The surface this nanobody covered on threonylcarbamoyl-AMP synthase from Shewanella amazonensis combined helices, strands and loops, with aromatic and aliphatic side chains lying among charged ones.

Target sequence: MLQVTPSQISGIIESGGVVAYPTEAVYGLGCDPDNDTAIQKLLAVKQRPWEKGLILIASSFDQLKPYIDLSRVTEAQLQAAFDKWPGPFTFVIPAKADVSPMLRGCFDTIAVRVSAHQDVRAMCYACQKPLVSTSANLAGEQPALTLAEVQTQLGDKIDAVVLGALGQSCQPSTIIDIQTGHIFRQG

Starting nanobody: EVQLVESGGGLVQPGRSLTLSCAASGSSSSRPPIGWYRQAPGKQRELVAAIGRGYTNYADSVKGRFTISRDNAKNSIYLQMNSLRPEDTALYYCARRAGPLSDDRYWGQGTQVTVSS

Modelled complex:
């Protein structure tokens, strides 16, 4: 497992690597959202069923647009998301028809977030795209909160860890349906 | 809130047909797949059929005999059960995943299907 800075991550992502990185509350696990082989590798590490879907985490909404069916979202609904982003809010938004089942799961939507976390934003900027995001843990284990925990739990199973610190949150993101306002998870 | 209400169960003779229906209440832009499950006495609950965006899935034991369909306008799914056999006797449940990123499912109360002469 390589230890890298946020600006050094793009080559590993482009090569289909699975990486751990600090987020607001816990370490996240991610890869290239446009590389199905990388996504399958990430899902295998976690023993996560593809049906659940995954979150895309980004530095800006522009990075998320290629995955979103904007024809099914009103300006008011988008403004509600923009009022909370950047921040610890994940919105479930209608997905474009060609979005991989590996990302959207068995749903017509994609879960997306524009992060306020400095290192996450730096990584997404360096990659010029969003990253896949899920908690950094093996099946049945607690999410890693430190570099040492990432090394112990995941060090022989992933390609890199991004150096940095967790943010100030103690809670996972709030997950909201953009069209109905329904809260799937309260952060 | 999502509620699932099954109907259409009953007592039927082998070789006959039944149609089960499941009405879902509540709204969601995620349009999760909805499935039929069954539980025979003393056995674990098993998937019978599921329908979602761009796919259907059937247990091997019911392929060719059962058909799942969905009416998005009525927010309902249906299970057409043809050529029923005594081993199809079970309590049939409709279920859906609670939402994206969740392990939880919403379950109906179930409707009994009994296949006997």
């Amino acid at each position: 497992m390589l230890q890298v800075t946020p600006s050094q991550i793009s080559g590993i992502i482009e090569s289909g690597g699975v990486v751990a990185y600090p987020t607001e509350a816990v370490y996240g696990l991610g890869c290239d959202p446009d590389n199905d082989t990388a996504i399958q590798k990430l899902l295998a590490v976690k023993q996560r069923p593809w049906e659940k879907g995954l979150i895309l985490i980004a530095s800006s909404f522009d990075q998320l647009k290629p995955y979103i069916d904007l024809s099914r979202v009103t300006e008011a609904q988008l403004q509600a998301a923009f009022d909370k982003w950047p921040g610890p809010f994940t919105f479930v938004i209608p997905a474009k028809a060609d979005v991989s089942p590996m990302l959207r799961g068995c749903f017509d939507t994609i879960a997306v977030r524009v992060s306020a976390h400095q290192d996450v934003r730096a990584m997404c900027y360096a990659c010029q795209k969003p990253l896949v995001s899920t908690s950094a843990n093996l099946a049945g284990e607690q999410p890693a909160l430190t570099l040492a925990e990432v090394q112990t739990q995941l060090g022989d199973k992933i390609d890199a860890v991004v150096l940095g610190a967790l943010g100030q949150s103690c809670q996972p993101s709030t997950i909201i349906d953009i069209q109905t306002g329904h809260i799937f998870r309260q952060g | 809130e999502v509620q699932l209400v099954e109907s259409g169960g009953g007592l039927v003779q082998p070789g006959r047909s039944l149609t089960l229906s499941c009405a879902a209440s509540g709204s969601s832009s995620s349009r999760p797949p909805i499935g039929w499950y069954r539980q025979a006495p003393g056995k674990q609950r098993e998937l019978v059929a599921a329908i979602g965006r761009g796919y259907t899935n059937y247990a091997d034991s019911v392929k060719g005999r059962f058909t799942i369909s969905r009416d998005n306008a009525k927010n309902s799914i249906y299970l057409q059960m043809n050529s029923l056999r005594p081993e199809d006797t079970a309590l049939y449940y409709c279920a859906r995943r609670a939402g994206p990123l969740s392990d939880d499912r919403y379950w109906g109360q179930g409707t009994q299907v009994t296949v006997s002469s």

Residues are numbered sequentially along each chain, not by an antibody scheme. Each step was made on the best design so far, the working design, and compared with it. All structures and effects described here were predicted by a model, and none was measured in an experiment.

Step 1, N57→Y in CDR2, was predicted to impair binding. The asparagine had no steady target contact, and the tyrosine variant could not be placed with confidence, so contacts did not explain the result.

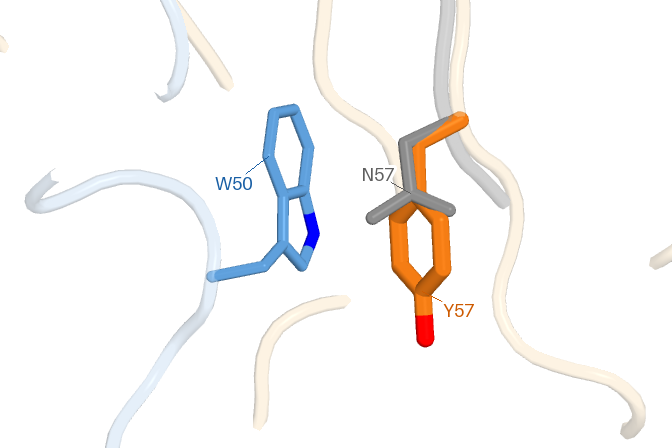
N57→Y near target W50, with the old binder laid onto the new pose, the old side chain gray, the new one orange and the target blue. These views use one predicted model apiece and draw its polar contacts as dashes; the text counts only contacts that most of the models share.

Step 2, P32→M/G99→K, was probably inferior by the score. P32 in CDR1 had rested against target F107, while G99 in CDR3 had grazed target F107 and F184. No reliable pose emerged, and neither change could be blamed separately.

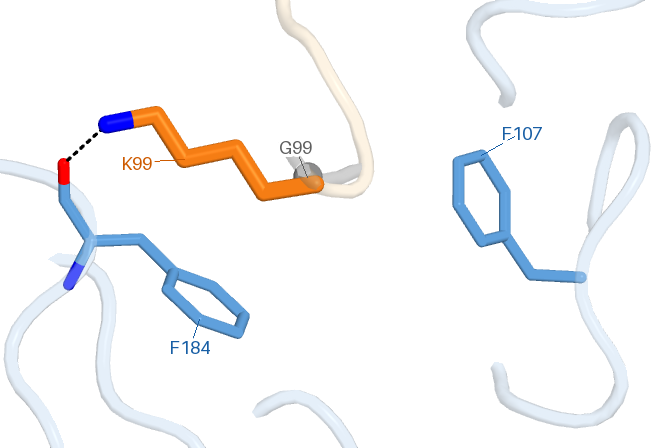
G99→K beside target F107 and F184.

In step 3, A98→P/G99→Y in CDR3 was predicted to improve binding. Y99 lay against target F184, which glycine had only brushed, whereas P98 made no steady contact. The ring probably added buried surface and the proline may have stiffened the loop, though their shares were not separated. Elsewhere, framework Y37 gained a hydrogen bond to target E51, and binder A50 met target W50. Both changes entered the working design.

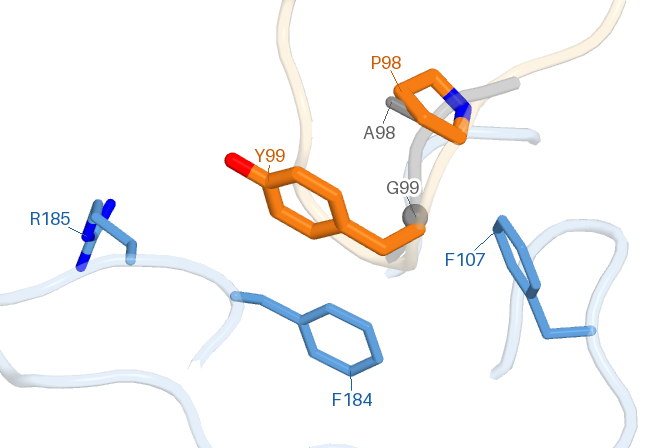
A98→P/G99→Y with target F107, F184 and R185.

For step 4, R31→Y/G52→N/R53→N, the predicted effect was negative. In CDR1, Y31 kept the arginine's contact with target F107. In CDR2, N52 reached target W50, P101 and C106 and hydrogen-bonded to the G105 backbone, but N53 gave up a backbone hydrogen bond to target R104 and contact with D108. Binder Y55 and N57 also left target W50, so the losses may have outweighed the gains.

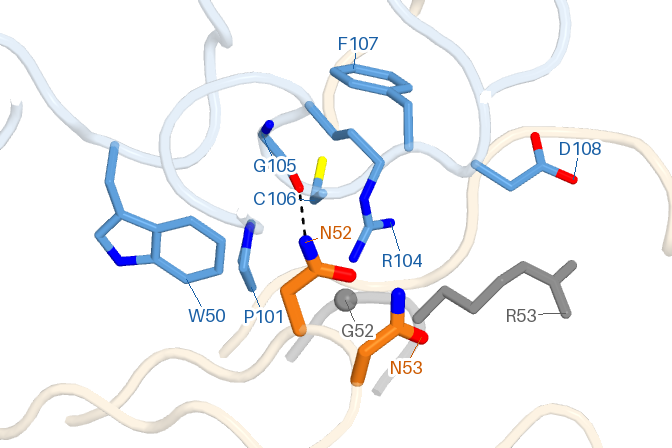
G52→N/R53→N among target W50, P101, R104, G105, C106 and D108.

Step 5, R31→N/I34→M in CDR1, was predicted to be damaging. R31 had leaned on target F107 and I34 on target C106, and neither replacement held a steady contact. Binder P33 picked up both partners, but the hydrogen bonds to target E51 and R104 disappeared, apparently a poor exchange.

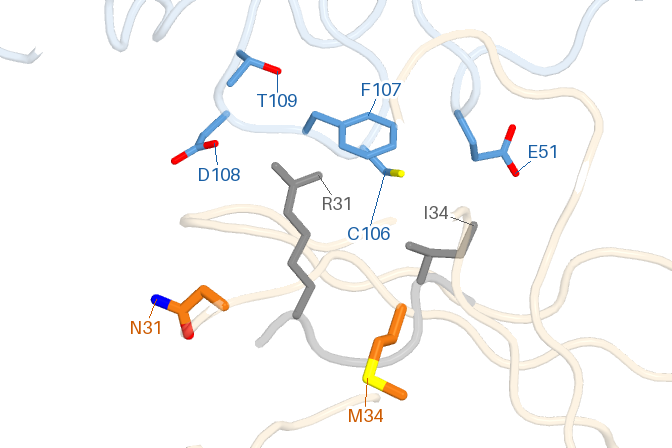
R31→N/I34→M near target E51, C106 and F107.

Step 6, Y99→R, was predicted to be tolerated, with no clear gain. Arginine lay against target F184 as tyrosine had, suggesting that a long side chain could cover this ring about as well as an aromatic one. The working design kept Y99.

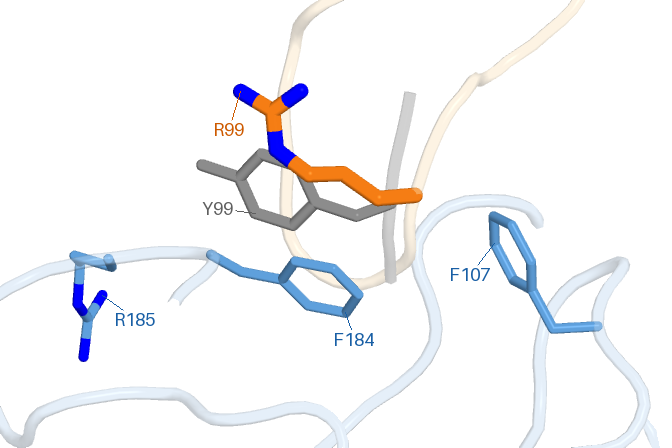
Y99→R beside target F107, F184 and R185.

Step 7, R31→V/I51→M/G52→L, was far inferior by the score. R31 had contacted target F107, and CDR2 residues I51 and G52 had lightly touched target W50 and C106. Leucine may have crowded the space left by glycine, but without a trustworthy pose the cause stayed uncertain.

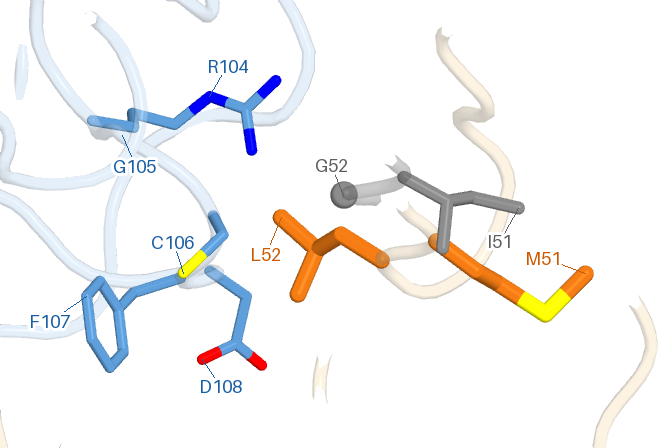
I51→M/G52→L near the target stretch from R104 to D108.

Step 8 made G52→N alone, and it was predicted to impair binding. Asparagine settled against target W50 and C106 and again bonded to the G105 backbone, while binder R53 lost its backbone hydrogen bond to target R104. In this pose, filling the glycine's space seemed to disturb the neighbouring residue.

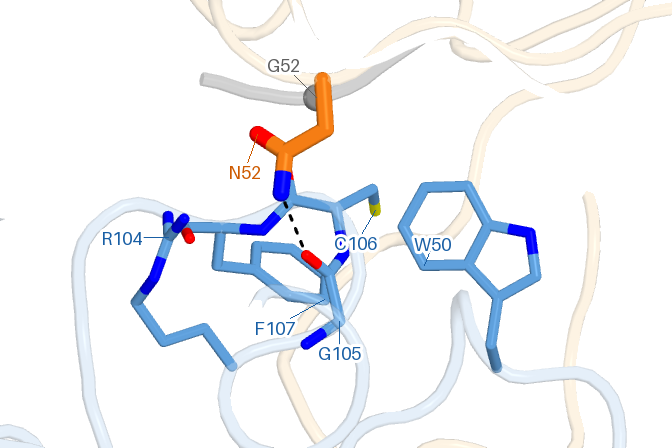
G52→N with target W50, R104, G105 and C106.

In step 9, R31→Y alone was predicted to be advantageous. Arginine had touched target F107, whereas tyrosine reached both F107 and F184, plausibly because a broad ring suited this aromatic patch. Binder I34 also gained contact with target E51. Y31 was carried forward, although it had been part of the losing combination in step 4.

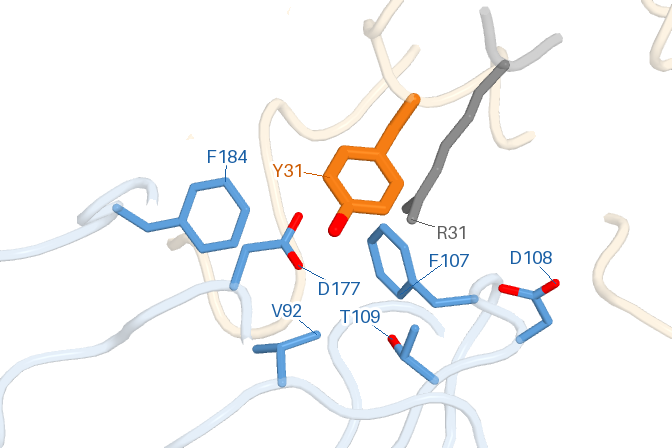
R31→Y among target V92, F107, D177 and F184.

Step 10, R53→N, left the score about unchanged. Asparagine preserved the backbone hydrogen bond to target R104 and the contact with D108. It removed a positive charge near target R72 but lost contact with target A97, and these effects may have cancelled. R53 stayed.

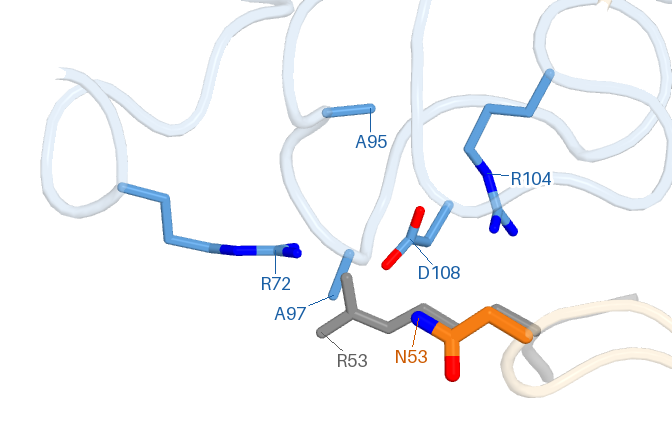
R53→N with target R72, A97, R104 and D108.

Step 11, P33→A/G52→N/R97→L, was superior by the score. The pose shifted, and A33 in CDR1 met target F107 where proline had held no steady contact. N52 now also touched target F107 and hydrogen-bonded to the D108 backbone. In CDR3, L97 stayed against target E51 but gave up the arginine's salt bridge to it and its contact with target K52.

Framework L47 gained target W50 and E51, while binder Y31 left target F107 and binder I34 lost its contacts. New partners may explain why N52, unfavourable alone, fitted here, but no single change could take the credit. All three were kept.

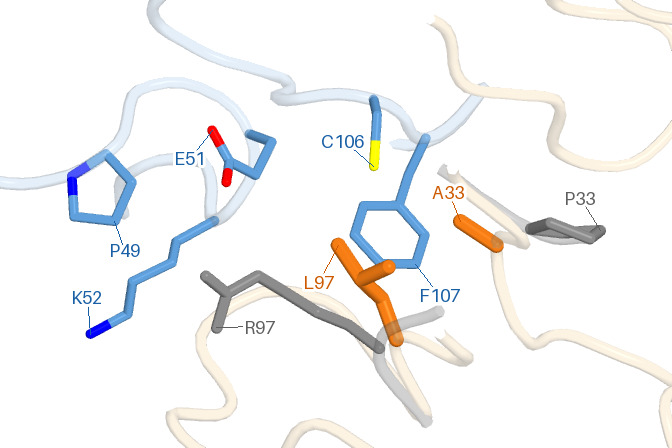
P33→A/R97→L near target E51, K52, C106 and F107.

The predicted effect of step 12, S30→R/R53→N, was negative. In the shifted pose, R53 had formed a salt bridge with target D108 and a hydrogen bond to target Q179, while N53 offered only a hydrogen bond to D108. R30 in CDR1 merely grazed target H182, and binder Y55 lost target R104, C106 and F107. Either set of losses could have mattered.

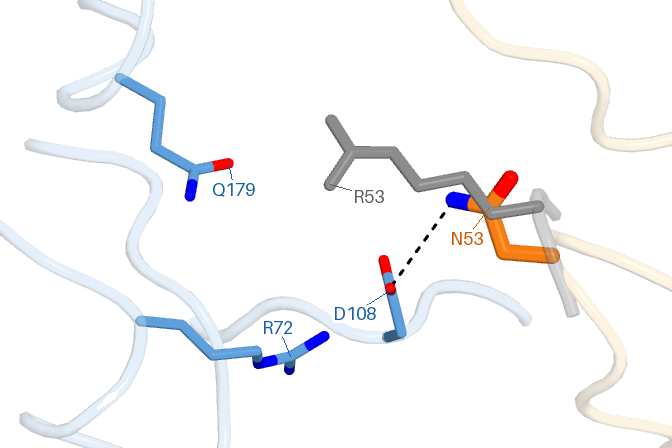
R53→N with target R72, D108 and Q179.

Step 13, R53→T/N57→Y, was predicted to be severely damaging. T53 hydrogen-bonded to target D108 in place of the salt bridge, and Y57 touched target W50 as asparagine had. Binder A33 and L47 lost the contacts won in step 11, while Y31 and I34 regained older ones, suggesting a slide back toward the earlier arrangement.

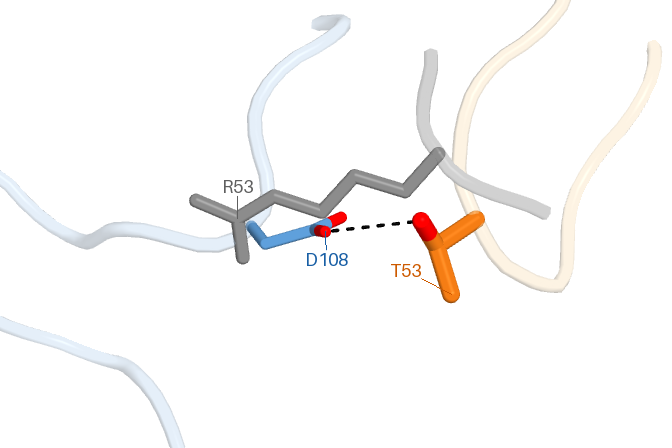
R53→T beside target D108, with the old binder laid onto the new pose.

Step 14, I34→D/R53→N/N57→Y, was predicted to improve binding. Y57 now spanned target W50 and P101, both good partners for an aromatic ring. N53 traded the arginine's salt bridge for a hydrogen bond to target D108 and removed the like charge near target R72. Binder A33 gained target C106, and L97 gained target K52 and F107.

Position 34 had no steady contact before or after, so contacts did not explain its role. Since N53 and Y57 had each appeared in losing variants, the benefit probably depended on the combination, which became the working design.

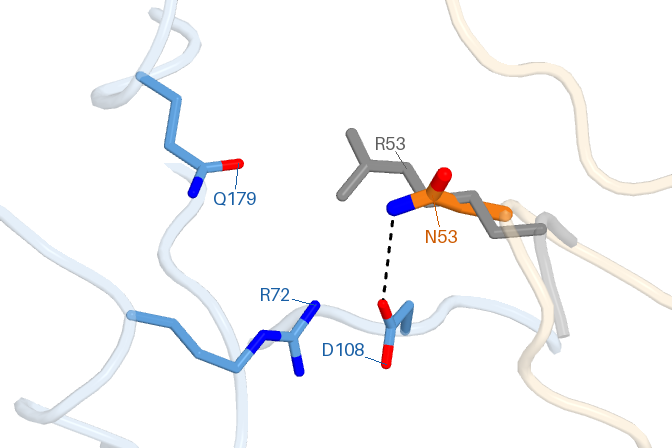
R53→N near target R72, D108 and Q179.

For step 15, P32→D/R105→T, the predicted effect was positive. D32 lost the proline's faint touch on target F107. T105 in CDR3 only brushed target K52, where arginine had contacted target P49 and formed a salt bridge with E51. Binder D103 also lost its salt bridge to target K52. These losses did not explain the gain, which may have come indirectly as binder Y31 settled against target D177 and H182 and hydrogen-bonded to T180. Both changes were kept.

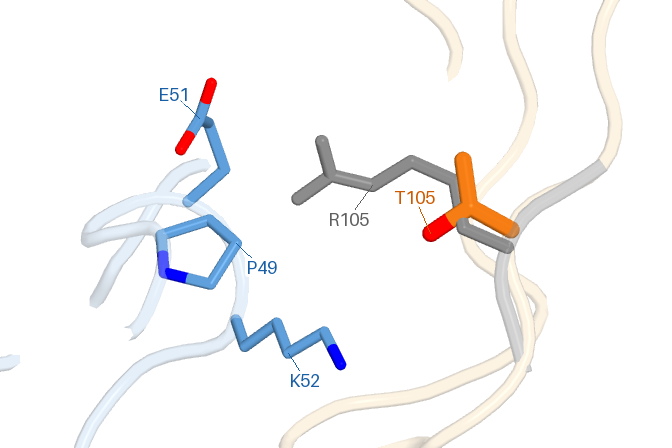
R105→T with target P49, E51 and K52.

This design was the best overall, far superior to the start by the score, and its interface was predicted with confidence.

Final nanobody: EVQLVESGGGLVQPGRSLTLSCAASGSSSSYDADGWYRQAPGKQRELVAAINNGYTYYADSVKGRFTISRDNAKNSIYLQMNSLRPEDTALYYCARLPYPLSDDTYWGQGTQVTVSS

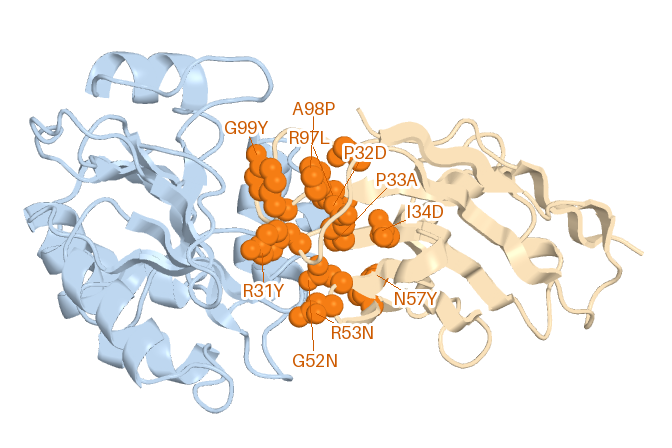
The final complex, with the target pale blue, the binder pale orange and side chains that differ from the start as orange spheres.

The predictions favoured a binder that covered the target's aromatic residues. Target F184 took a tyrosine at binder position 31 and a large side chain, tyrosine or arginine, at 99. Target F107 was surrounded by binder A33, N52, Y55, L97 and P100, while target W50 was met by the aliphatic L47 and aromatic Y57. Binder L101, never changed, lay against target L54, I55 and A111 and paired its backbone with that of target K52.

The favoured polar contacts were hydrogen bonds from neutral side chains: Y37 to target E51, Y31 to target T180, and N52 and N53 to target D108. Salt bridges could be given up in the right combination. The predictions disfavoured combinations that put a small residue at 31, leucine at 52 or threonine at 53, or that pulled Y55 off the target. Asparagine at 52 and tyrosine at 57 were favoured only alongside other changes, so each needed to be judged with its neighbours and its pose.